Client: What chemical problem does this site on ribosome-binding factor A, from the Parcubacteria group, pose for a nanobody?

The target sequence is: MNDSRRQNKVAEAIAHQAGEFLVRYVRGGGALITVTHADIAPDLKQVTIFVSVLPKTLEEKTLKALKRLRTDFHDYLKAKTVLRNVPTVDFAIDLGEHNRQRIDELTRKDITRGDSYTRKP

The starting nanobody is: QVQLVESGGGLVQAGGSLRLSCAASGRSVSRLNVAWFRQAPGKEREFVAAVNILDTTTYADSVKGRFTISRDNAKNTVFLQMNSLKPEDTAVYYCAATSLSGPLTSPESYDYWGQGTQVTVSS

Computed backbone of the complex, before any changes:
Amino acid sequence: MNDSRRQNKVAEAIAHQAGEFLVRYVRGGGALITVTHADIAPDLKQVTIFVSVLPKTLEEKTLKALKRLRTDFHDYLKAKTVLRNVPTVDFAIDLGEHNRQRIDELTRKDITRGDSYTRKP
Amino acid sequence: QVQLVESGGGLVQAGGSLRLSCAASGRSVSRLNVAWFRQAPGKEREFVAAVNILDTTTYADSVKGRFTISRDNAKNTVFLQMNSLKPEDTAVYYCAATSLSGPLTSPESYDYWGQGTQVTVSS
Repeated sequence: MNDSRRQNKVAEAIAHQAGEFLVRYVRGGGALITVTHADIAPDLKQVTIFVSVLPKTLEEKTLKALKRLRTDFHDYLKAKTVLRNVPTVDFAIDLGEHNRQRIDELTRKDITRGDSYTRKP
Repeated sequence: QVQLVESGGGLVQAGGSLRLSCAASGRSVSRLNVAWFRQAPGKEREFVAAVNILDTTTYADSVKGRFTISRDNAKNTVFLQMNSLKPEDTAVYYCAATSLSGPLTSPESYDYWGQGTQVTVSS
């Protein structure tokens, strides 16, 4: 397995654990928080968890709360994974998902006005 | 290990005000869901108010508009400001906390409990 593929697999595992962590520790706060991906540094010492937040008005408040939980998530990873050295954790808003959500909203509004049932819910 | 210590209870006339404090140690209140419950003699413990980790507040219908829960991270303390007190508010008030998500109005959701502070409202 080359280093790029190993990095991707570690990043995917961490993103999965971040999703479980948010369900267990954060869900129910009035915001829908979705982990979209994680980026891990090539040396595997740092990871950034990217999230999308709905509604957008709760985005800043939610990110601030997640940053307060960085140490808790780091400890969670130590308990839930076999990684010898758990990377330093940070959280960030997924700006690509942010733009995609805006596009989806405009498309959904157009589809709603046109009333197409060919799209699944 | 989280420890919670309530204070600020006492005797007050109906219509009066009290502020309860819940001082936490062992973990920052900014990383906890914190709630107040109360228990009158012969009754089950009932939910009063909660503040979750996103600073969203929830109140029992019986106290809405009269009570305010707040968090002071610098003092590592959660407060319950109780205004327009009624004799029906007489109870032992308990602070409770958990780092877990879940139904915050249920006592079973909370891992840590204080010893309680008595509030007595005379008519």

Consultant: The site mixes opposite charges, nonpolar side chains and exposed backbone, each needing a different partner. Numbering each chain sequentially, without an antibody scheme, one target helix presents Arg68, Leu69 and Asp72, mainly to CDR1. Target Val23, Arg24 and Tyr25 face CDR3, and a loop at Gly29 meets CDR2. All structures and binding outcomes here are a model's predictions, not measurements.

Client: The first step changes binder arginine 27 to asparagine, arginine 31 to phenylalanine and threonine 56 to valine. How does it fare?

Consultant: It scores far below the start, which remains the incumbent. Both CDR1 arginines originally form salt bridges with target Asp72, and Thr56 in CDR2 hydrogen-bonds to the target's Gly29 backbone. The variant cannot be placed reliably. Losing those polar groups is a plausible cause, but no single replacement can be blamed.

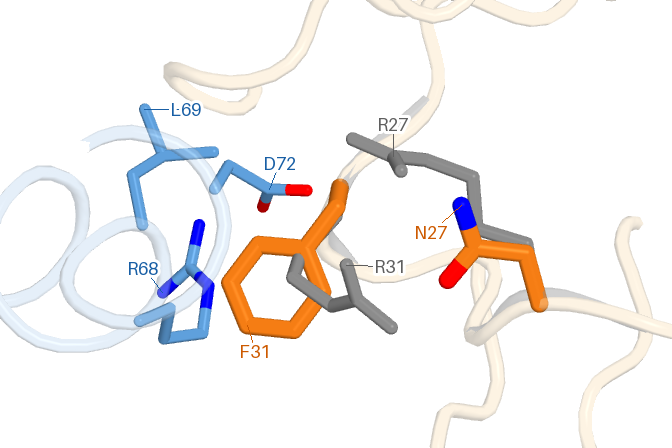
Arginine 31 to phenylalanine and arginine 27 to asparagine are overlaid on the earlier pose, with old side chains gray, new ones orange, and target Arg68, Leu69 and Asp72 blue. Only one of the repeated predictions is pictured each time, with dashes for its possible hydrogen bonds; some don't hold up in repeat predictions, and the text doesn't count them.

Client: What about serine 30 to aspartate, in CDR1?

Consultant: That is expected to enhance affinity, and it is carried forward. Like serine, aspartate rests against target Arg68 and hydrogen-bonds to it through the backbone. Its carboxylate adds a salt bridge to that arginine, which probably outweighs the packing lost between binder Ser99 and target Tyr25.

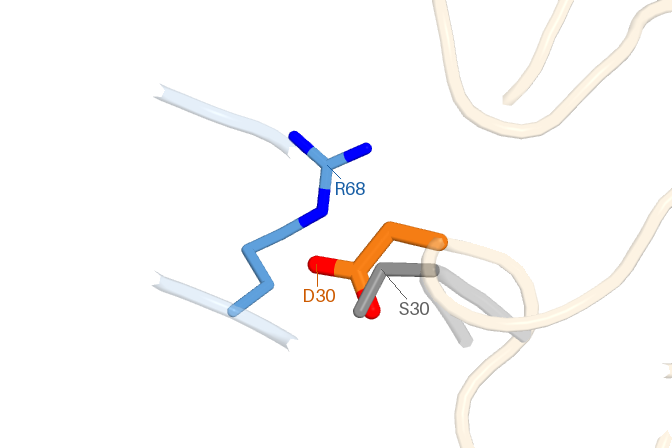
Serine 30 to aspartate is shown with target Arg68.

Client: And serine 101 to asparagine, in CDR3?

Consultant: It is inferior by the score. Serine's hydroxyl hydrogen-bonds to the backbone of target Val23 and Arg24. Asparagine keeps a separate backbone-to-backbone bond with Arg24 and still packs nearby, but loses both side-chain bonds, perhaps because its amide reaches too far.

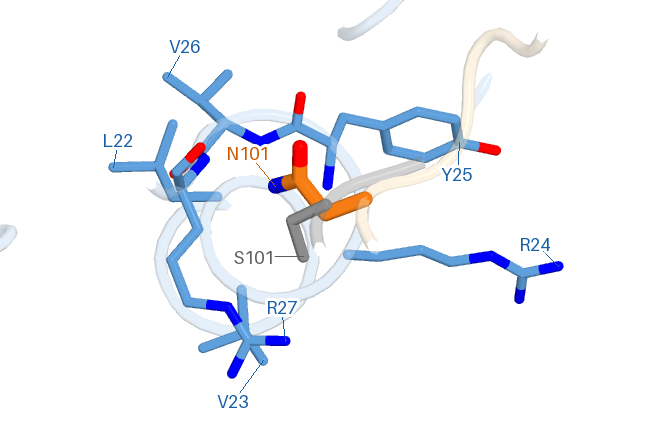
Serine 101 to asparagine is shown with target Leu22 through Arg27.

Client: What does arginine 31 to tyrosine do?

Consultant: The design becomes much less likely to bind, by the model. In the incumbent, this CDR1 arginine lies against target Arg68 and Leu69 while pairing with Asp72. The variant has no dependable pose. Tyrosine offers packing surface but no positive charge, which may be the essential feature.

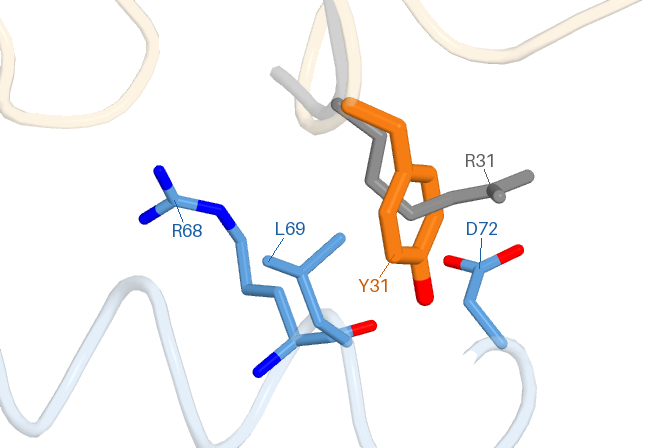
Arginine 31 to tyrosine is overlaid on the earlier pose beside target Arg68, Leu69 and Asp72.

Client: How about threonine 56 to alanine, in CDR2?

Consultant: It scores below the incumbent. Threonine now only grazes target Gly29, whereas alanine settles against it. Closer contact might seem helpful, so the contacts do not explain this decline.

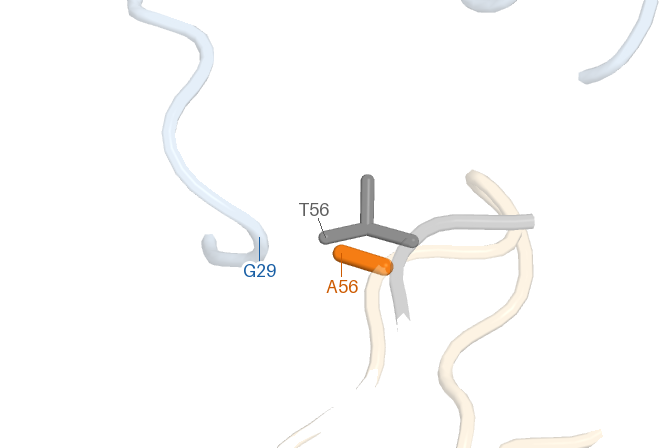
Threonine 56 to alanine is shown with target Gly29.

Client: What follows from serine 99 to phenylalanine, in CDR3?

Consultant: It is expected to reduce affinity sharply. Serine just brushes target Tyr25. An aromatic ring could in principle stack there, but the predicted arrangement becomes uncertain, suggesting too little room for one.

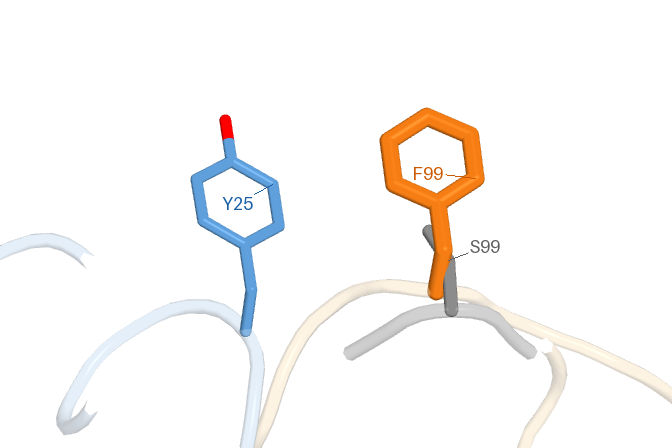
Serine 99 to phenylalanine is shown with target Tyr25.

Client: And leucine 54 to tyrosine, in CDR2?

Consultant: This step is far inferior by the score. Leucine fits against target Gly29 and Thr62, while the tyrosine variant finds no convincing placement. A longer, rigid ring with a polar tip may fit poorly between that loop and helix.

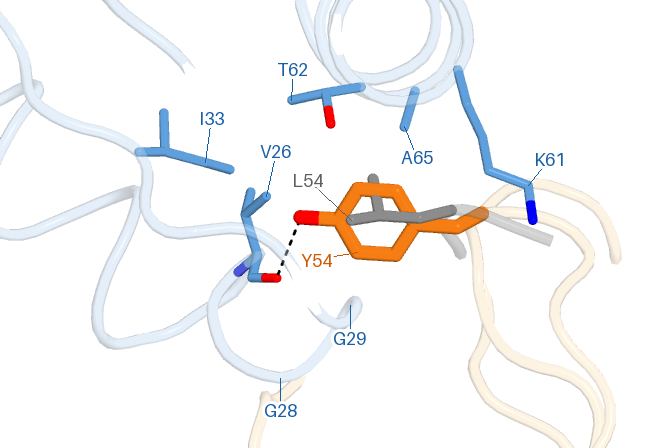
Leucine 54 to tyrosine is shown among target residues including Gly29, Lys61, Thr62 and Ala65.

Client: Suppose leucine 54 to methionine, serine 99 to tyrosine and serine 101 to glutamate come together?

Consultant: Together they score far below the incumbent. The original residues supply packing at target Gly29 and Thr62, a light touch on Tyr25, and hydrogen bonds to Val23 and Arg24, respectively. No trustworthy pose shows what survives. Extra bulk in CDR3 is a suspect, though the three effects cannot be separated.

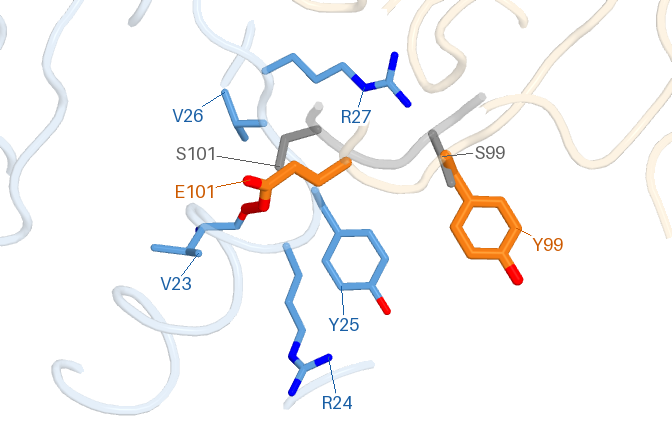
Serine 101 to glutamate and serine 99 to tyrosine are shown with target Val23 through Arg27.

Client: What about leucine 100 to phenylalanine, in CDR3?

Consultant: By the model, it is less likely to bind. Both side chains lie against target Arg24 and Tyr25, so the ring gains no new partner. The unchanged contacts leave the loss unexplained.

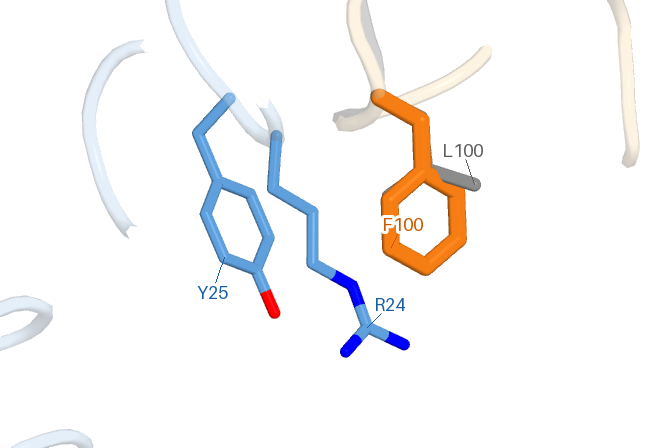
Leucine 100 to phenylalanine is shown with target Arg24 and Tyr25.

Client: How does serine 101 to glutamine compare?

Consultant: It scores far below the incumbent. Serine reaches the backbone of target Val23 and Arg24 with a very short side chain. Glutamine can also donate hydrogen bonds, but its length may push the backbones apart, and the complex is no longer predicted with confidence.

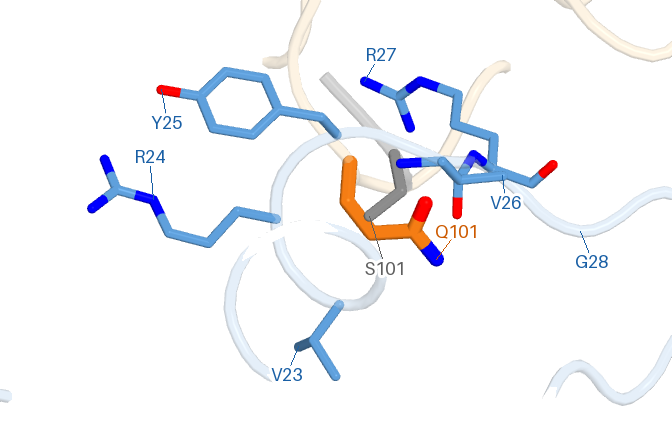
Serine 101 to glutamine is shown with target Val23 through Gly28.

Client: And the binder's arginine 27 to tryptophan?

Consultant: A large reduction in affinity is expected. Tryptophan cannot reproduce this CDR1 arginine's salt bridge with target Asp72, and no reliable pose emerges. Together with the result at position 31, this suggests that Asp72 favors having both positive partners.

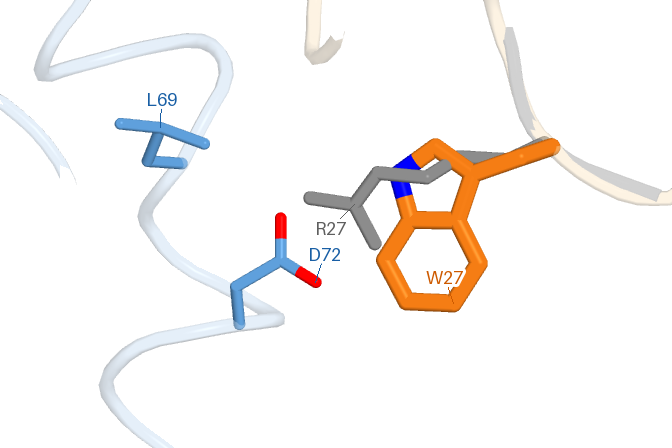
Binder arginine 27 to tryptophan is overlaid on the earlier pose beside target Leu69 and Asp72.

Client: What happens with aspartate 30 to alanine?

Consultant: By the score, it is far inferior. Alanine preserves the backbone hydrogen bond and packing with target Arg68 but gives up the salt bridge. That supports a role for the negative charge, although serine also lacks it and trails aspartate by less, so polarity may matter too.

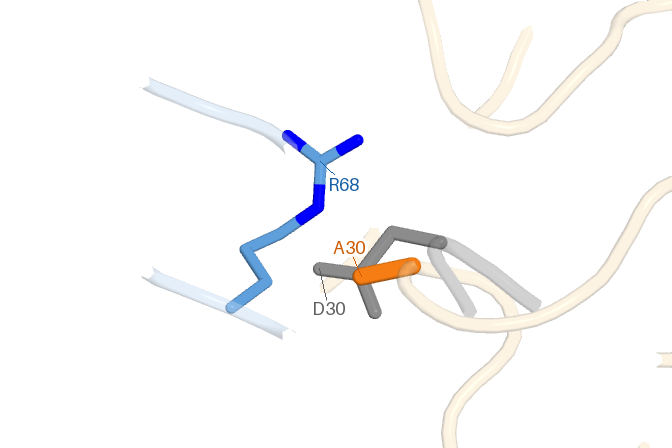
Aspartate 30 to alanine is shown with target Arg68.

Client: What about serine 101 to glycine?

Consultant: It scores below the incumbent. The backbone-to-backbone bond with target Arg24 survives, but the hydroxyl's bonds disappear, along with packing against target Tyr25 and Arg27. Being small apparently preserves the pose without replacing what serine contributes.

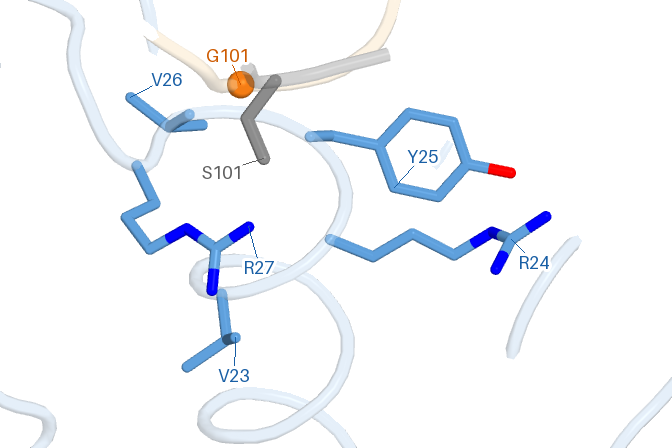
Serine 101 to glycine is shown with target Val23 through Arg27.

Client: And serine 101 to tryptophan?

Consultant: Binding is far less likely, by the model. A bulky indole replaces the hydroxyl that bonds to target Val23 and Arg24, and the nanobody's placement becomes doubtful. Crowding is the likely reason, as with glutamine.

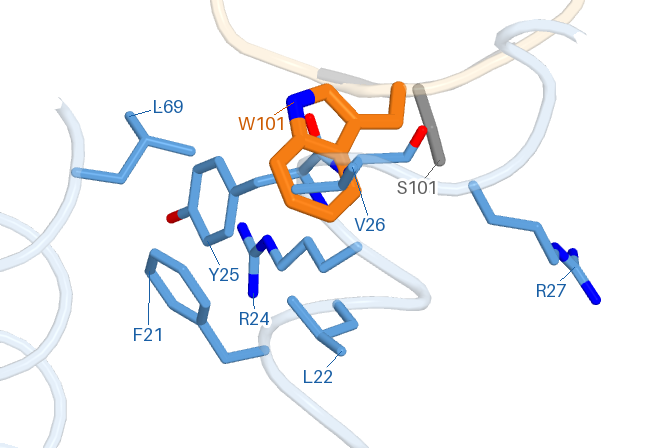
Serine 101 to tryptophan is overlaid on the earlier pose near target residues including Arg24, Tyr25 and Arg27.

Client: The next step combines aspartate 30 to serine, arginine 31 to leucine and asparagine 52 to aspartate. What comes of it?

Consultant: It is expected to reduce affinity greatly. The CDR1 replacements remove the charges that pair with target Arg68 and Asp72. In CDR2, Asn52 hydrogen-bonds to the target's Gly29 backbone, and aspartate lacks its donor group. Any of these could contribute, and the pose is too uncertain to show new contacts.

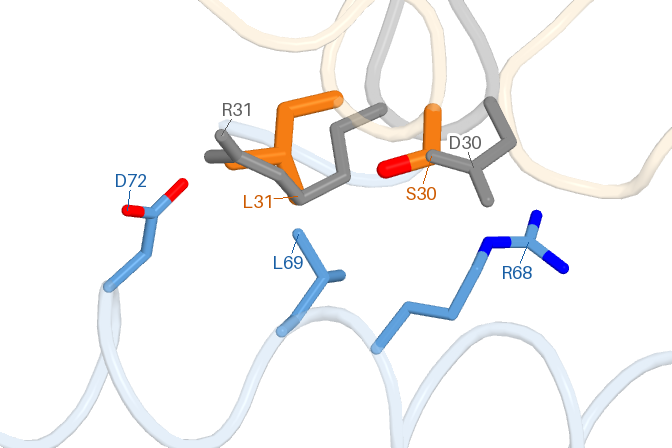
Arginine 31 to leucine and aspartate 30 to serine are shown with target Arg68, Leu69 and Asp72.

Client: How does glycine 102 to glutamine fare, in CDR3?

Consultant: It scores about level with the incumbent and is not kept. Glycine skims target Arg27, while glutamine has no consistent partner. Elsewhere, binder Leu54 gains a backbone hydrogen bond to target Lys61 and binder Ser99 packs against target Tyr25, with no evident net benefit.

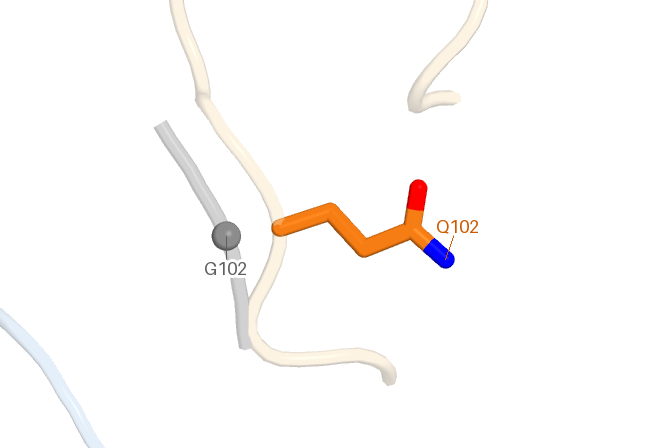
Glycine 102 to glutamine is shown with no target residue near enough to draw.

Client: And leucine 32 to methionine, in CDR1?

Consultant: It is superior by the score and becomes the incumbent, retaining Asp30. Neither side chain makes lasting contact with the target. The only new feature is binder Arg71 approaching target Arg68, a meeting of like charges that does not explain a gain. An effect on the shape of CDR1 is conceivable.

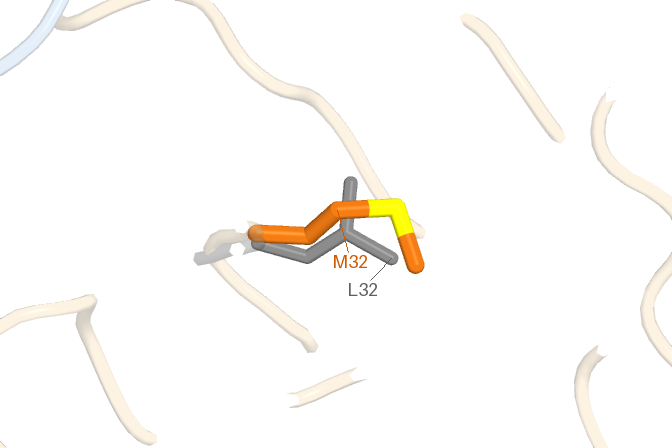
Leucine 32 to methionine is shown with no target residue within drawing range.

Client: What about serine 99 to proline, leucine 100 to phenylalanine and tyrosine 110 to leucine, all in CDR3?

Consultant: The combination scores above the incumbent, and all three are kept. Position 99 goes from brushing target Arg24 and Tyr25 to brushing only Tyr25. Phe100 lies against both, as leucine does, and position 110 has no stable target contact either way, so the contacts offer little explanation. Since phenylalanine alone scores lower in the earlier design, context seems to matter. Proline might stiffen the loop, but no replacement can take individual credit.

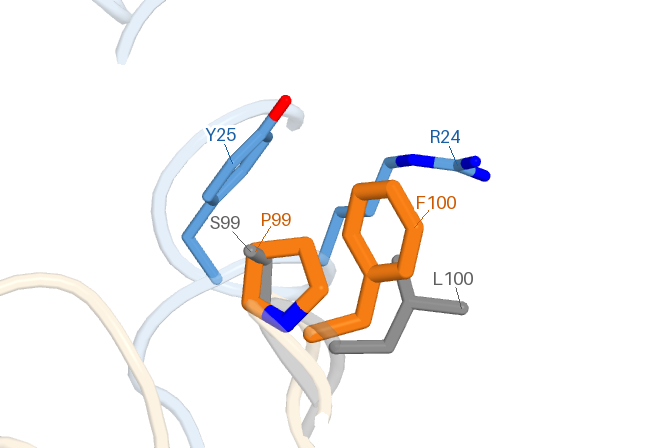
Leucine 100 to phenylalanine and serine 99 to proline are shown with target Arg24 and Tyr25.

Client: Which design is best overall?

Consultant: The one carrying Asp30, Met32, Pro99, Phe100 and Leu110. It scores far above the start, and its interface is predicted with confidence.

Its sequence is: QVQLVESGGGLVQAGGSLRLSCAASGRSVDRMNVAWFRQAPGKEREFVAAVNILDTTTYADSVKGRFTISRDNAKNTVFLQMNSLKPEDTAVYYCAATPFSGPLTSPESLDYWGQGTQVTVSS

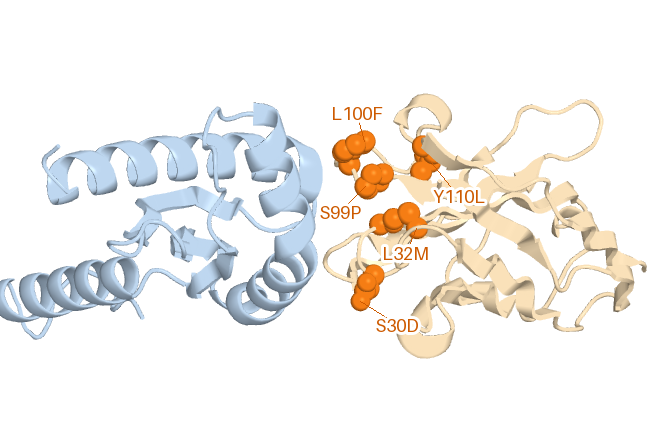
The whole final complex is shown with the target pale blue, the binder pale orange and side chains that differ from the start as orange spheres.

Client: So what does this target want from a binder?

Consultant: The predictions favor complementary charges in CDR1: arginines at 27 and 31 for target Asp72, and aspartate at 30 beside target Arg68. In the final model, Asp30 retains its packing and backbone hydrogen bond, though its salt bridge no longer appears.

In CDR2, they favor keeping Asn52 bonded to the target's Gly29 backbone, with aliphatic Ile53 and Leu54 against target Leu69 and Gly29, and threonine over alanine at 56. In CDR3, they favor serine at 101, whose small hydroxyl reaches the backbone of target Val23 and Arg24, and a hydrophobic residue at 100 against target Arg24 and Tyr25. Phenylalanine there is supported only in the design that also has Pro99 and Leu110, while Met32 appears to help indirectly.

The predictions argue against removing the CDR1 charges, putting aromatic rings at binder positions 54 or 99, and either enlarging or deleting the side chain at 101.